# Mutations in an antibody Fv against *Pseudonaja textilis* cystatin

Target, the cystatin domain: GGLSPRSVTDPDVQKAAEFAVQEYNSLSTNAYYYKQLRIVEAQSQVVAGAKYYLTMELMKTKCAKATGKPKVYKEIQNCELPPKAQQEKLTCHFQVWSRPW

Starting Fv, with VH and VL each numbered sequentially: VH: QVQLVQSGAEVKKPGSSVKVSCKASGGTLSNSEVSWVRQAPGQGLEWMGGIVTISGVANYAQKFQGRVTITADESTSTAYMELSSLRSEDTAVYYCARDGGERFSISNALAVWGQGTLVTVSS VL: AIRMTQSPSSVSASVGDRVTITCRASQGDFFNVAWYQQKPGRAPKLLISTISNLQSGVPSRFSGGGSGRGFTLTISSLQLEDFATYYCQQDYGITKTFGQGTKVEIK

Here is the predicted structure of the unmutated complex.
Amino acid sequence: GGLSPRSVTDPDVQKAAEFAVQEYNSLSTNAYYYKQLRIVEAQSQVVAGAKYYLTMELMKTKCAKATGKPKVYKEIQNCELPPKAQQEKLTCHFQVWSRPW
Amino acid sequence: QVQLVQSGAEVKKPGSSVKVSCKASGGTLSNSEVSWVRQAPGQGLEWMGGIVTISGVANYAQKFQGRVTITADESTSTAYMELSSLRSEDTAVYYCARDGGERFSISNALAVWGQGTLVTVSS
Amino acid sequence: AIRMTQSPSSVSASVGDRVTITCRASQGDFFNVAWYQQKPGRAPKLLISTISNLQSGVPSRFSGGGSGRGFTLTISSLQLEDFATYYCQQDYGITKTFGQGTKVEIK
């Protein structure tokens, strides 16, 4: 049937979240990278491959995108956050579908 | 190259049901999610639900939960949407639409659309 | 339920004008936005699949952008064939939510 809850620590969930962060930053036109703070909720469906429904909190970092080659997930996660008074979280809902080809 | 071809227009009485078909030609519905989206005259687009055709897993918009049933027949590459307990407010064009089939995506935008099926509910 | 609000609801413009349409969620922060074009009597056509990802065959005068709660579709130089209604859409968990539409009319 429907959606199955998934542990946010599941390696496959973590890999899906990593993909979502990289794709979001690649497509977003904001001048700064947004890093993952946490996975709020994860669900999946066994379909053609796996389809993950991720609710994630992201945060704008001090890393500007214009400073060289694109950053990969690990580099984005190492970015410093602005002072707490300037922090604004985004709650993002991703559908990550990894299909067999 | 994939085209979605829907069944023809229907006129229905209040309280009855309608079942609209959506057949893929020039390709397959395997490895894709088919959504049903309706549009009442002069109104915007409204998502009703969708189905991953190979698994048969369907999800529904809360507004239509209990009245809509979405199914698929993988062997014929056809998806179906059945809406029950019809009211005059259900008069609309009903579209099927399929995602783009990307190997990896963070959303499933509706890349391929059927031509639409007008369903008129009149007393 | 989460609603998507487009601004403006309609715009009257001339060939060659720059047109910008904005899409915002009613609550919560948000993520990816798709944009569709619909002409009268026809099915919608996907223009942009995720924020700025232009679909194959869509003219380069169309562009998308944004972050956070505000997303835009821009037509840099409006052509005669661009007069249509435009919808944004995004996913919330399993559901898809469309904006109310923006009608772009010839002046």

All structures and binding effects described here come from computation rather than measurement.

## VH Ile54Leu / VL Asp29Ser

With these two mutations, predicted binding is essentially unchanged, and the starting design is kept. In CDR-H2, leucine packs against target Ala48 as isoleucine did. In CDR-L1, serine gives up the aspartate's contacts with target Leu90 and Thr91 for a backbone hydrogen bond to His93, while CDR-H3 loses backbone bonds to target Gln95. Gains and losses may cancel.

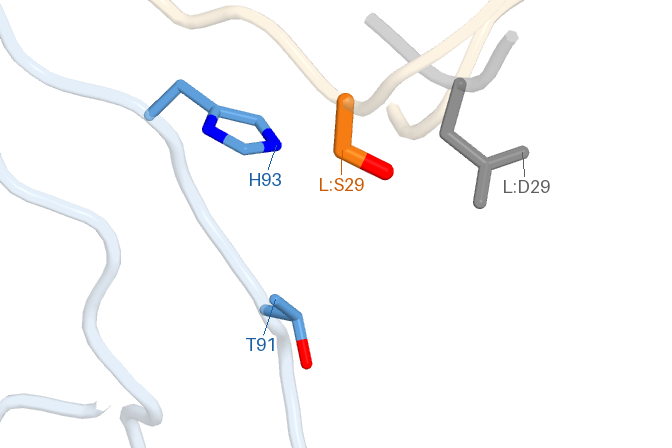
VL Asp29Ser near target Thr91 and His93, with the old binder overlaid on the new pose, the old side chain gray, the new one orange and target residues blue. Here and below, any dashes link polar atoms that lie close in one sampled model; only those that persist from model to model count as bonds in the text.

## VH Ser105Ala / VL Thr50Met

This pair reduces predicted binding and is dropped. Originally, VH Ser105 in CDR-H3 pairs its backbone with the strand at target Trp97, and VL Thr50 in CDR-L2 rests against helical target Leu27. The variant cannot be placed reliably, so it is unclear whether the missing hydroxyl or the longer methionine matters.

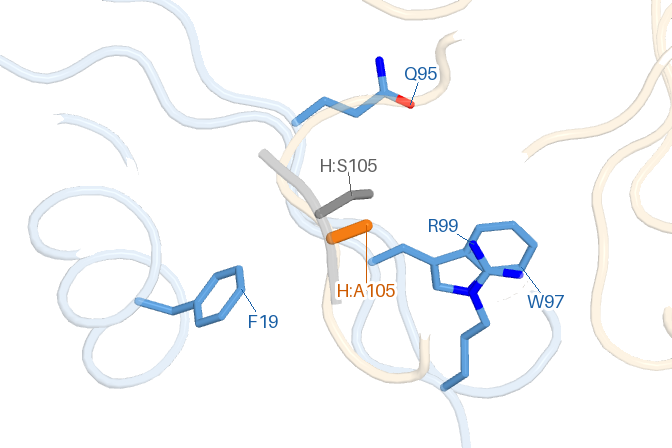
VH Ser105Ala with target Phe19, Gln95, Trp97 and Arg99.

## VH Phe104Trp / VH Asn108Pro

Predicted affinity holds level after these CDR-H3 mutations, so neither is retained. Tryptophan keeps the phenylalanine's contacts with target Phe19 and Ser98 and also reaches Val96. Proline only grazes target Trp97, against which asparagine packed, possibly offsetting the added hydrophobic contact.

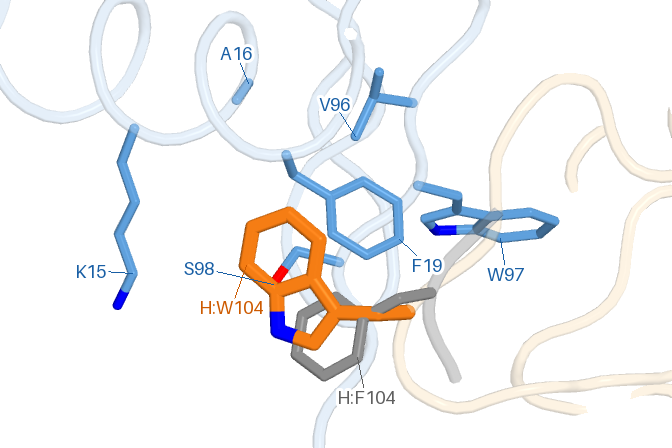
VH Phe104Trp with target Phe19, Val96 and Ser98.

## VH Glu33Ile / VH Val57Leu

By the model, this variant is far less likely to bind, and it is discarded. VH Glu33 in CDR-H1 had formed a salt bridge with target Lys51 and packed on Trp97, while VH Val57 in CDR-H2 touched target Gly1 and Gln45. No dependable pose emerges, but isoleucine cannot pair with a lysine's charge, which may contribute.

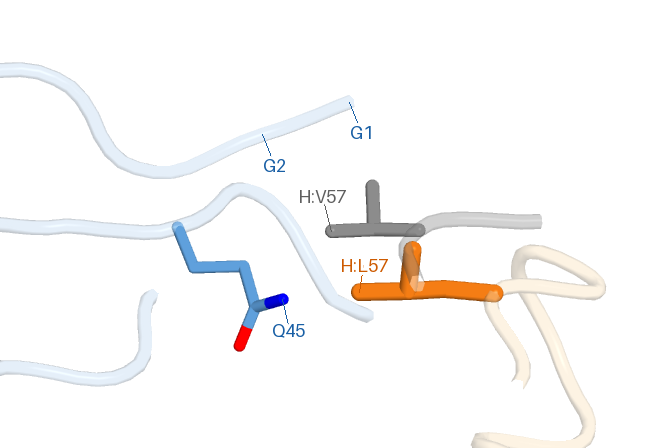
VH Val57Leu with target Gly1, Gly2 and Gln45.

## VH Ser32Arg / VH Glu33Ser / VH Arg103Trp / VL Thr50Val

Predicted affinity falls sharply with these four mutations, and the starting design stands. They remove the acid facing target Lys51, add a positive charge near target Arg99, replace the CDR-H3 arginine lying against target Trp101 and take the hydroxyl from the threonine beside target Leu27. The charge changes look unfavorable, though the pose is too uncertain to single out a cause.

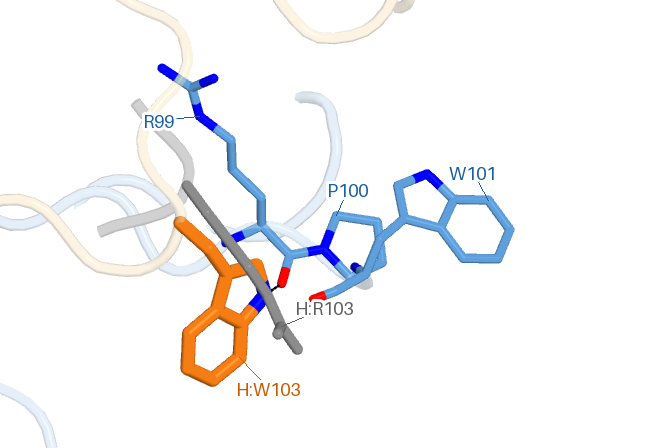
VH Arg103Trp with target Arg99, Pro100 and Trp101.

## VH Val57His / VH Ser105Pro

Here predicted binding is greatly reduced, and both mutations are set aside. Histidine replaces the valine beside target Gln45, and proline replaces the serine whose backbone bonds to target Trp97. Proline has no amide hydrogen and restricts the backbone, so it could disrupt that pairing, although no trustworthy pose is available to show this.

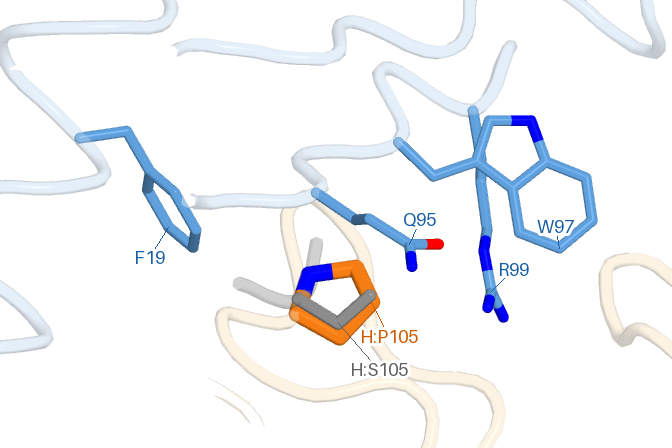
VH Ser105Pro with target Gln95, Trp97 and Arg99.

## VH Ile106Leu / VL Gly93Leu

The two leucines leave predicted binding about where it was and are not adopted. In CDR-H3, VH Leu106 still touches target Ala20 and Glu23 but loses the isoleucine's contacts with Phe19, Phe94 and the Gln95 backbone. In CDR-L3, VL Leu93 keeps its backbone bond to target Gln95 and adds packing on Tyr53, perhaps in compensation.

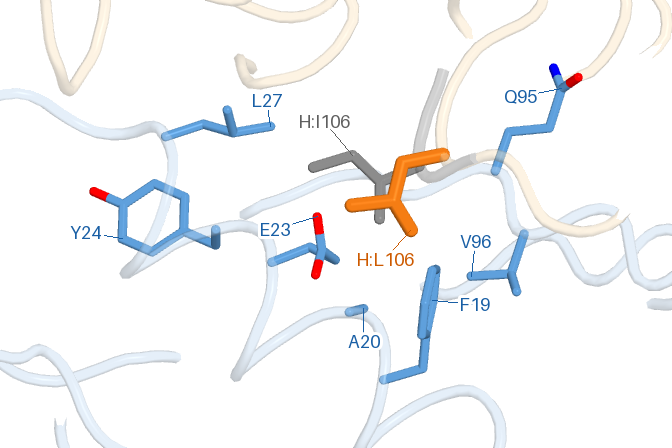
VH Ile106Leu with target Phe19, Ala20, Glu23 and Gln95.

## VH Ser55Asp / VL Ile94Phe

Predicted affinity rises, making this variant the best design so far. In CDR-H2, the aspartate has no persistent contact, whereas serine touched target Val47. In CDR-L3, phenylalanine keeps the isoleucine's contact with target Leu3 but not Tyr53. Other VL contacts are also lost, so the contacts do not explain the gain.

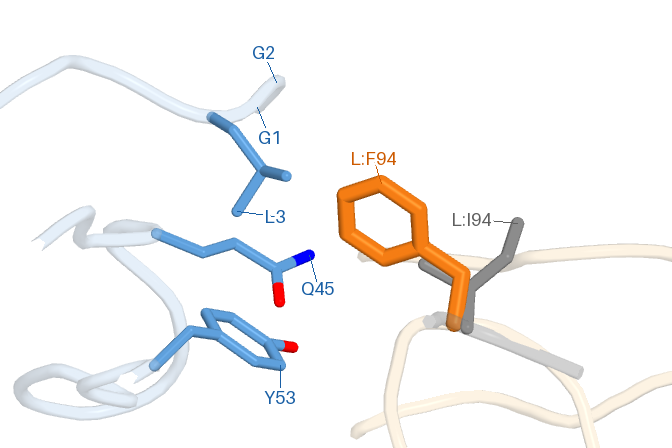
VL Ile94Phe near target Leu3, Gln45 and Tyr53, with the old binder overlaid on the new pose.

## VH Glu102Gly / VL Gly93Leu

The model makes this variant less likely to bind than the best design so far, and it is dropped. Both positions keep their backbone bonds, to target Arg99 and Gln95 respectively, and leucine adds packing on target Leu3 and Tyr53. Glycine may loosen CDR-H3 or forfeit a useful negative charge near the target arginine.

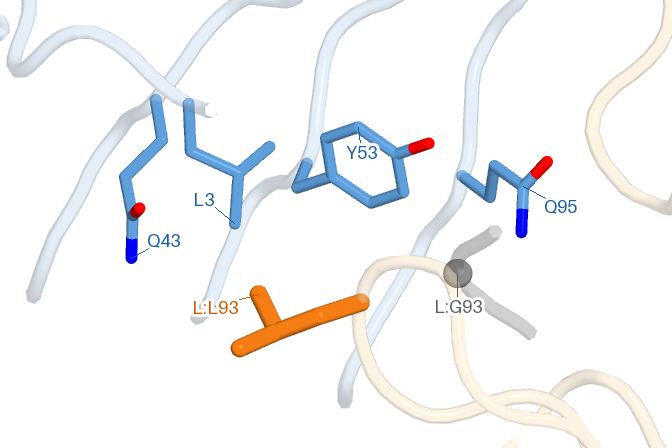
VL Gly93Leu with target Leu3, Tyr53 and Gln95.

## VH Ile106Phe / VL Phe30Asp

These mutations bring a steep fall in predicted affinity and are not kept. VH Ile106 had packed on target Phe19 and Glu23, and VL Phe30 in CDR-L1 on target His93. A ring may be too bulky against the helix, and aspartate offers little packing surface, but both ideas are tentative without a reliable pose.

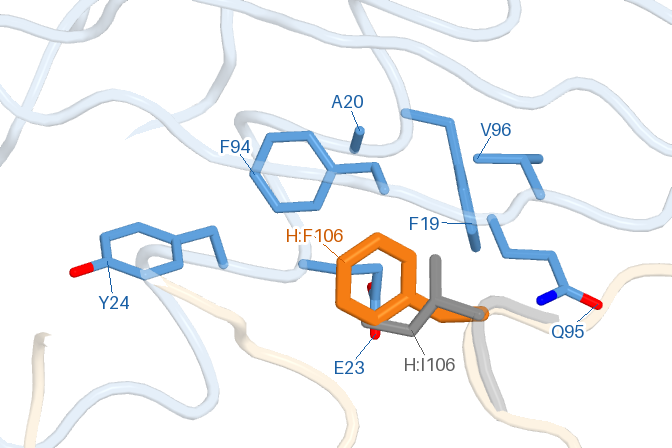
VH Ile106Phe with target Phe19, Glu23 and Phe94.

## VH Asp55Thr / VH Glu102Tyr

Predicted binding is reduced by this pair, leaving the best design so far in place. Threonine gains packing on target Val47, and tyrosine preserves the backbone bond to target Arg99, so lost contacts are not the explanation. Both mutations remove an acid, and this second replacement of VH Glu102 again suggests that its charge helps.

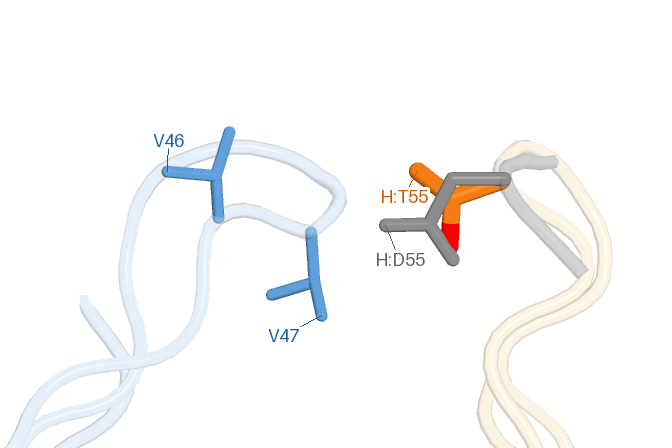
VH Asp55Thr near target Val46 and Val47, with the old binder overlaid on the new pose.

## VH Asp99Ile / VH Arg103Ile / VH Asn108Tyr / VL Phe94Tyr

This combination is much less likely to bind, by the model, and is rejected. It removes the CDR-H3 salt bridge between VH Asp99 and target Arg99, and alters the side chains that met target Trp101, Trp97 and Leu3, respectively. The lost charge pair is a plausible cause, though the variant's placement remains unresolved.

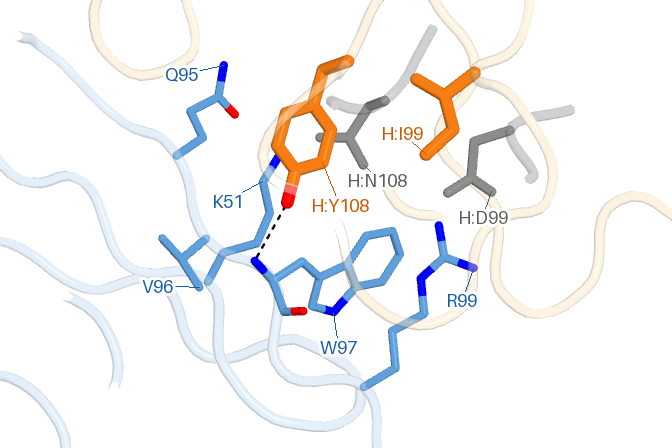
VH Asn108Tyr and VH Asp99Ile with target Lys51, Trp97 and Arg99.

## VH Ser32His / VH Phe104Tyr / VH Ile106Leu / VL Asn53Arg

Predicted binding is improved, and all four mutations enter the best design so far. In CDR-L2, arginine keeps the asparagine's packing on target Leu27 and adds a salt bridge to Glu23. VH Tyr104 extends to target Val96, and VH Leu106 adds target Ala20 and Phe94, while VH His32, like serine, only brushes target Arg99. VL Phe94 now also meets target Val47 and Lys51. Charge pairing and broader packing may both help, but their shares cannot be separated.

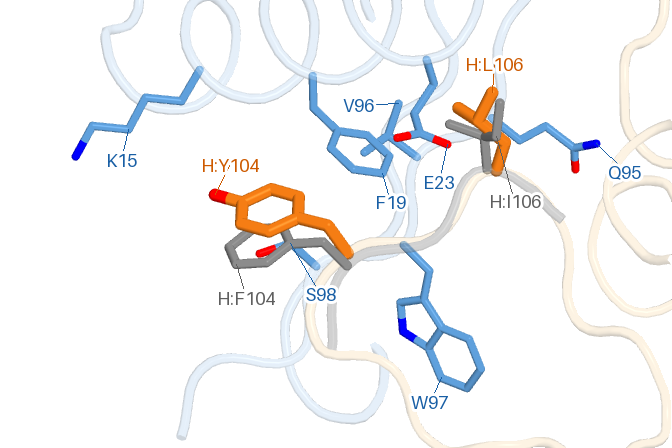
VH Ile106Leu and VH Phe104Tyr with target Phe19, Glu23, Val96 and Ser98.

## VH Tyr104Ile / VL Phe30Tyr

With this pair, predicted affinity rises again, and both mutations are carried forward. Isoleucine keeps target Phe19 and Val96 while releasing Ser98, suggesting that this hydrophobic patch needs no aromatic partner. Tyrosine packs on target His93 as phenylalanine did. Nearby, VL Asp29 and VL Asn32 gain contacts with target Thr91 and Gln95, which may contribute.

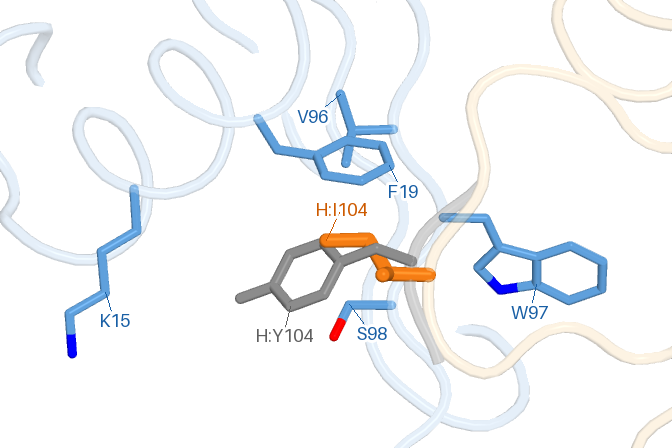
VH Tyr104Ile with target Phe19, Val96 and Ser98.

## VH Gly101Asn / VH Ser105Arg / VL Thr50Asn / VL Phe94Leu

Predicted binding is strongly reduced, and the variant is discarded. VH Arg105 retains the backbone bond to target Trp97 but brings a positive charge close to target Arg99, where repulsion is likely. VL Asn50 largely loses target Leu27, and VL Leu94 trades target Val47, Lys51 and Trp97 for Leu3. VH Asn101 in CDR-H3, like glycine, makes only marginal contact.

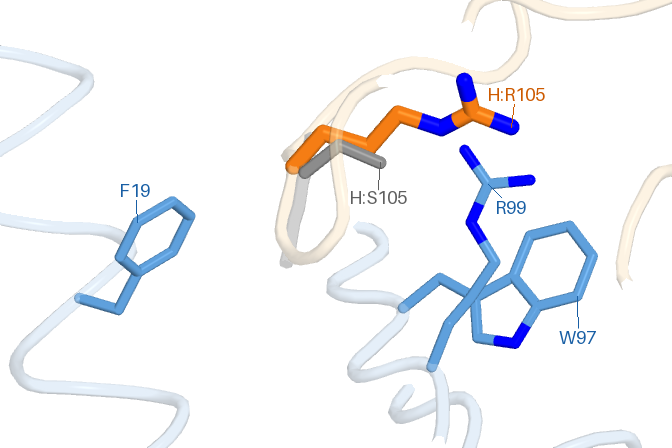
VH Ser105Arg with target Phe19, Trp97 and Arg99.

## VH Asp55Lys / VL Arg53Ala / VL Asp91Gly / VL Tyr92Arg

Predicted affinity falls with these mutations, so none is retained. Lysine loses the hydrogen bond that VH Asp55 by now makes to the target Ala48 backbone, and alanine abolishes the salt bridge to target Glu23. In CDR-L3, glycine gives up a hydrogen bond to target Gln95, while arginine bonds to target His93 but loses the tyrosine's packing on Tyr53 and Gln95. Any of these losses could matter.

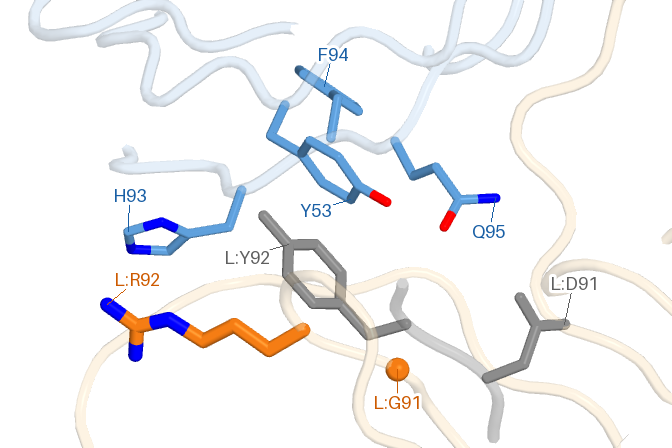
VL Tyr92Arg and VL Asp91Gly with target Tyr53, His93 and Gln95.

## VH Asn31Leu / VH Ile104Val / VL Asp29Asn / VL Phe94Ile

By the model, this variant is less likely to bind, and it is not adopted. The shorter valine loses target Val96, and VL Ile94 lacks the ring's packing on target Val47, Lys51 and Trp97. These losses, with fewer bonds to target Gln95, seem to outweigh new contacts from VH Leu31 in CDR-H1 to target Pro100 and from VL Asn29 to the target Thr91 backbone.

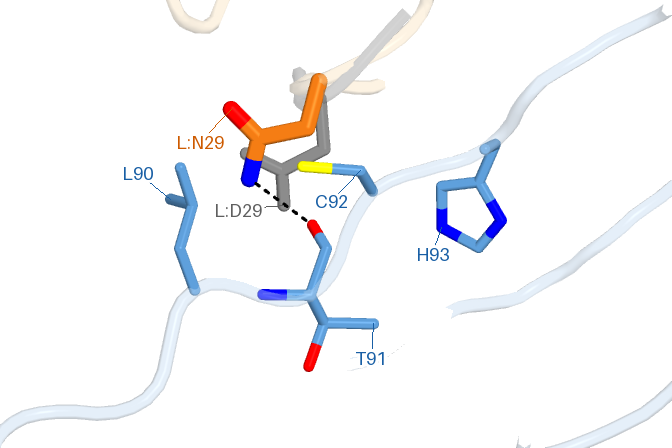
VL Asp29Asn with target Thr91 and His93.

## The final design and what the target favors

The best design overall carries VH Ser32His / VH Ser55Asp / VH Phe104Ile / VH Ile106Leu / VL Phe30Tyr / VL Asn53Arg / VL Ile94Phe. Its modelled interface is confident, and its predicted binding is greatly improved over the start.

Final sequence: VH: QVQLVQSGAEVKKPGSSVKVSCKASGGTLSNHEVSWVRQAPGQGLEWMGGIVTIDGVANYAQKFQGRVTITADESTSTAYMELSSLRSEDTAVYYCARDGGERISLSNALAVWGQGTLVTVSS VL: AIRMTQSPSSVSASVGDRVTITCRASQGDYFNVAWYQQKPGRAPKLLISTISRLQSGVPSRFSGGGSGRGFTLTISSLQLEDFATYYCQQDYGFTKTFGQGTKVEIK

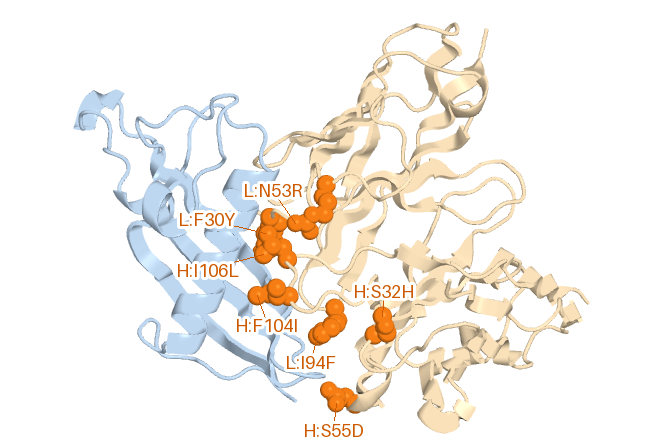
The final complex, with the target pale blue, the binder pale orange and side chains that differ from the start as orange spheres.

Because mutations always came in groups, preferences at single positions are inferences. The predictions favor a CDR-H3 that hydrogen-bonds through its backbone along target Gln95, Trp97 and Arg99, with serine at VH 105. Isoleucine at VH 104 and leucine at VH 106 supply hydrophobic cover for target Phe19, Ala20 and Val96. Aromatic side chains suit VL 30, 31, 92 and 94, which face target His93, Tyr24, Tyr53 and Val47, respectively, and threonine suits VL 50 against target Leu27.

The predictions also favor complementary charge: acids at VH 99 and 102 near target Arg99, and arginine at VL 53 opposite target Glu23. Glutamate at VH 33 and aspartate at VH 55 appear worth keeping, although the former's salt bridge to target Lys51 is absent from the final model. They argue against removing these acids, placing another arginine beside target Arg99, putting proline at VH 105 or phenylalanine at VH 106, and giving up the rings at VL 30, 92 or 94.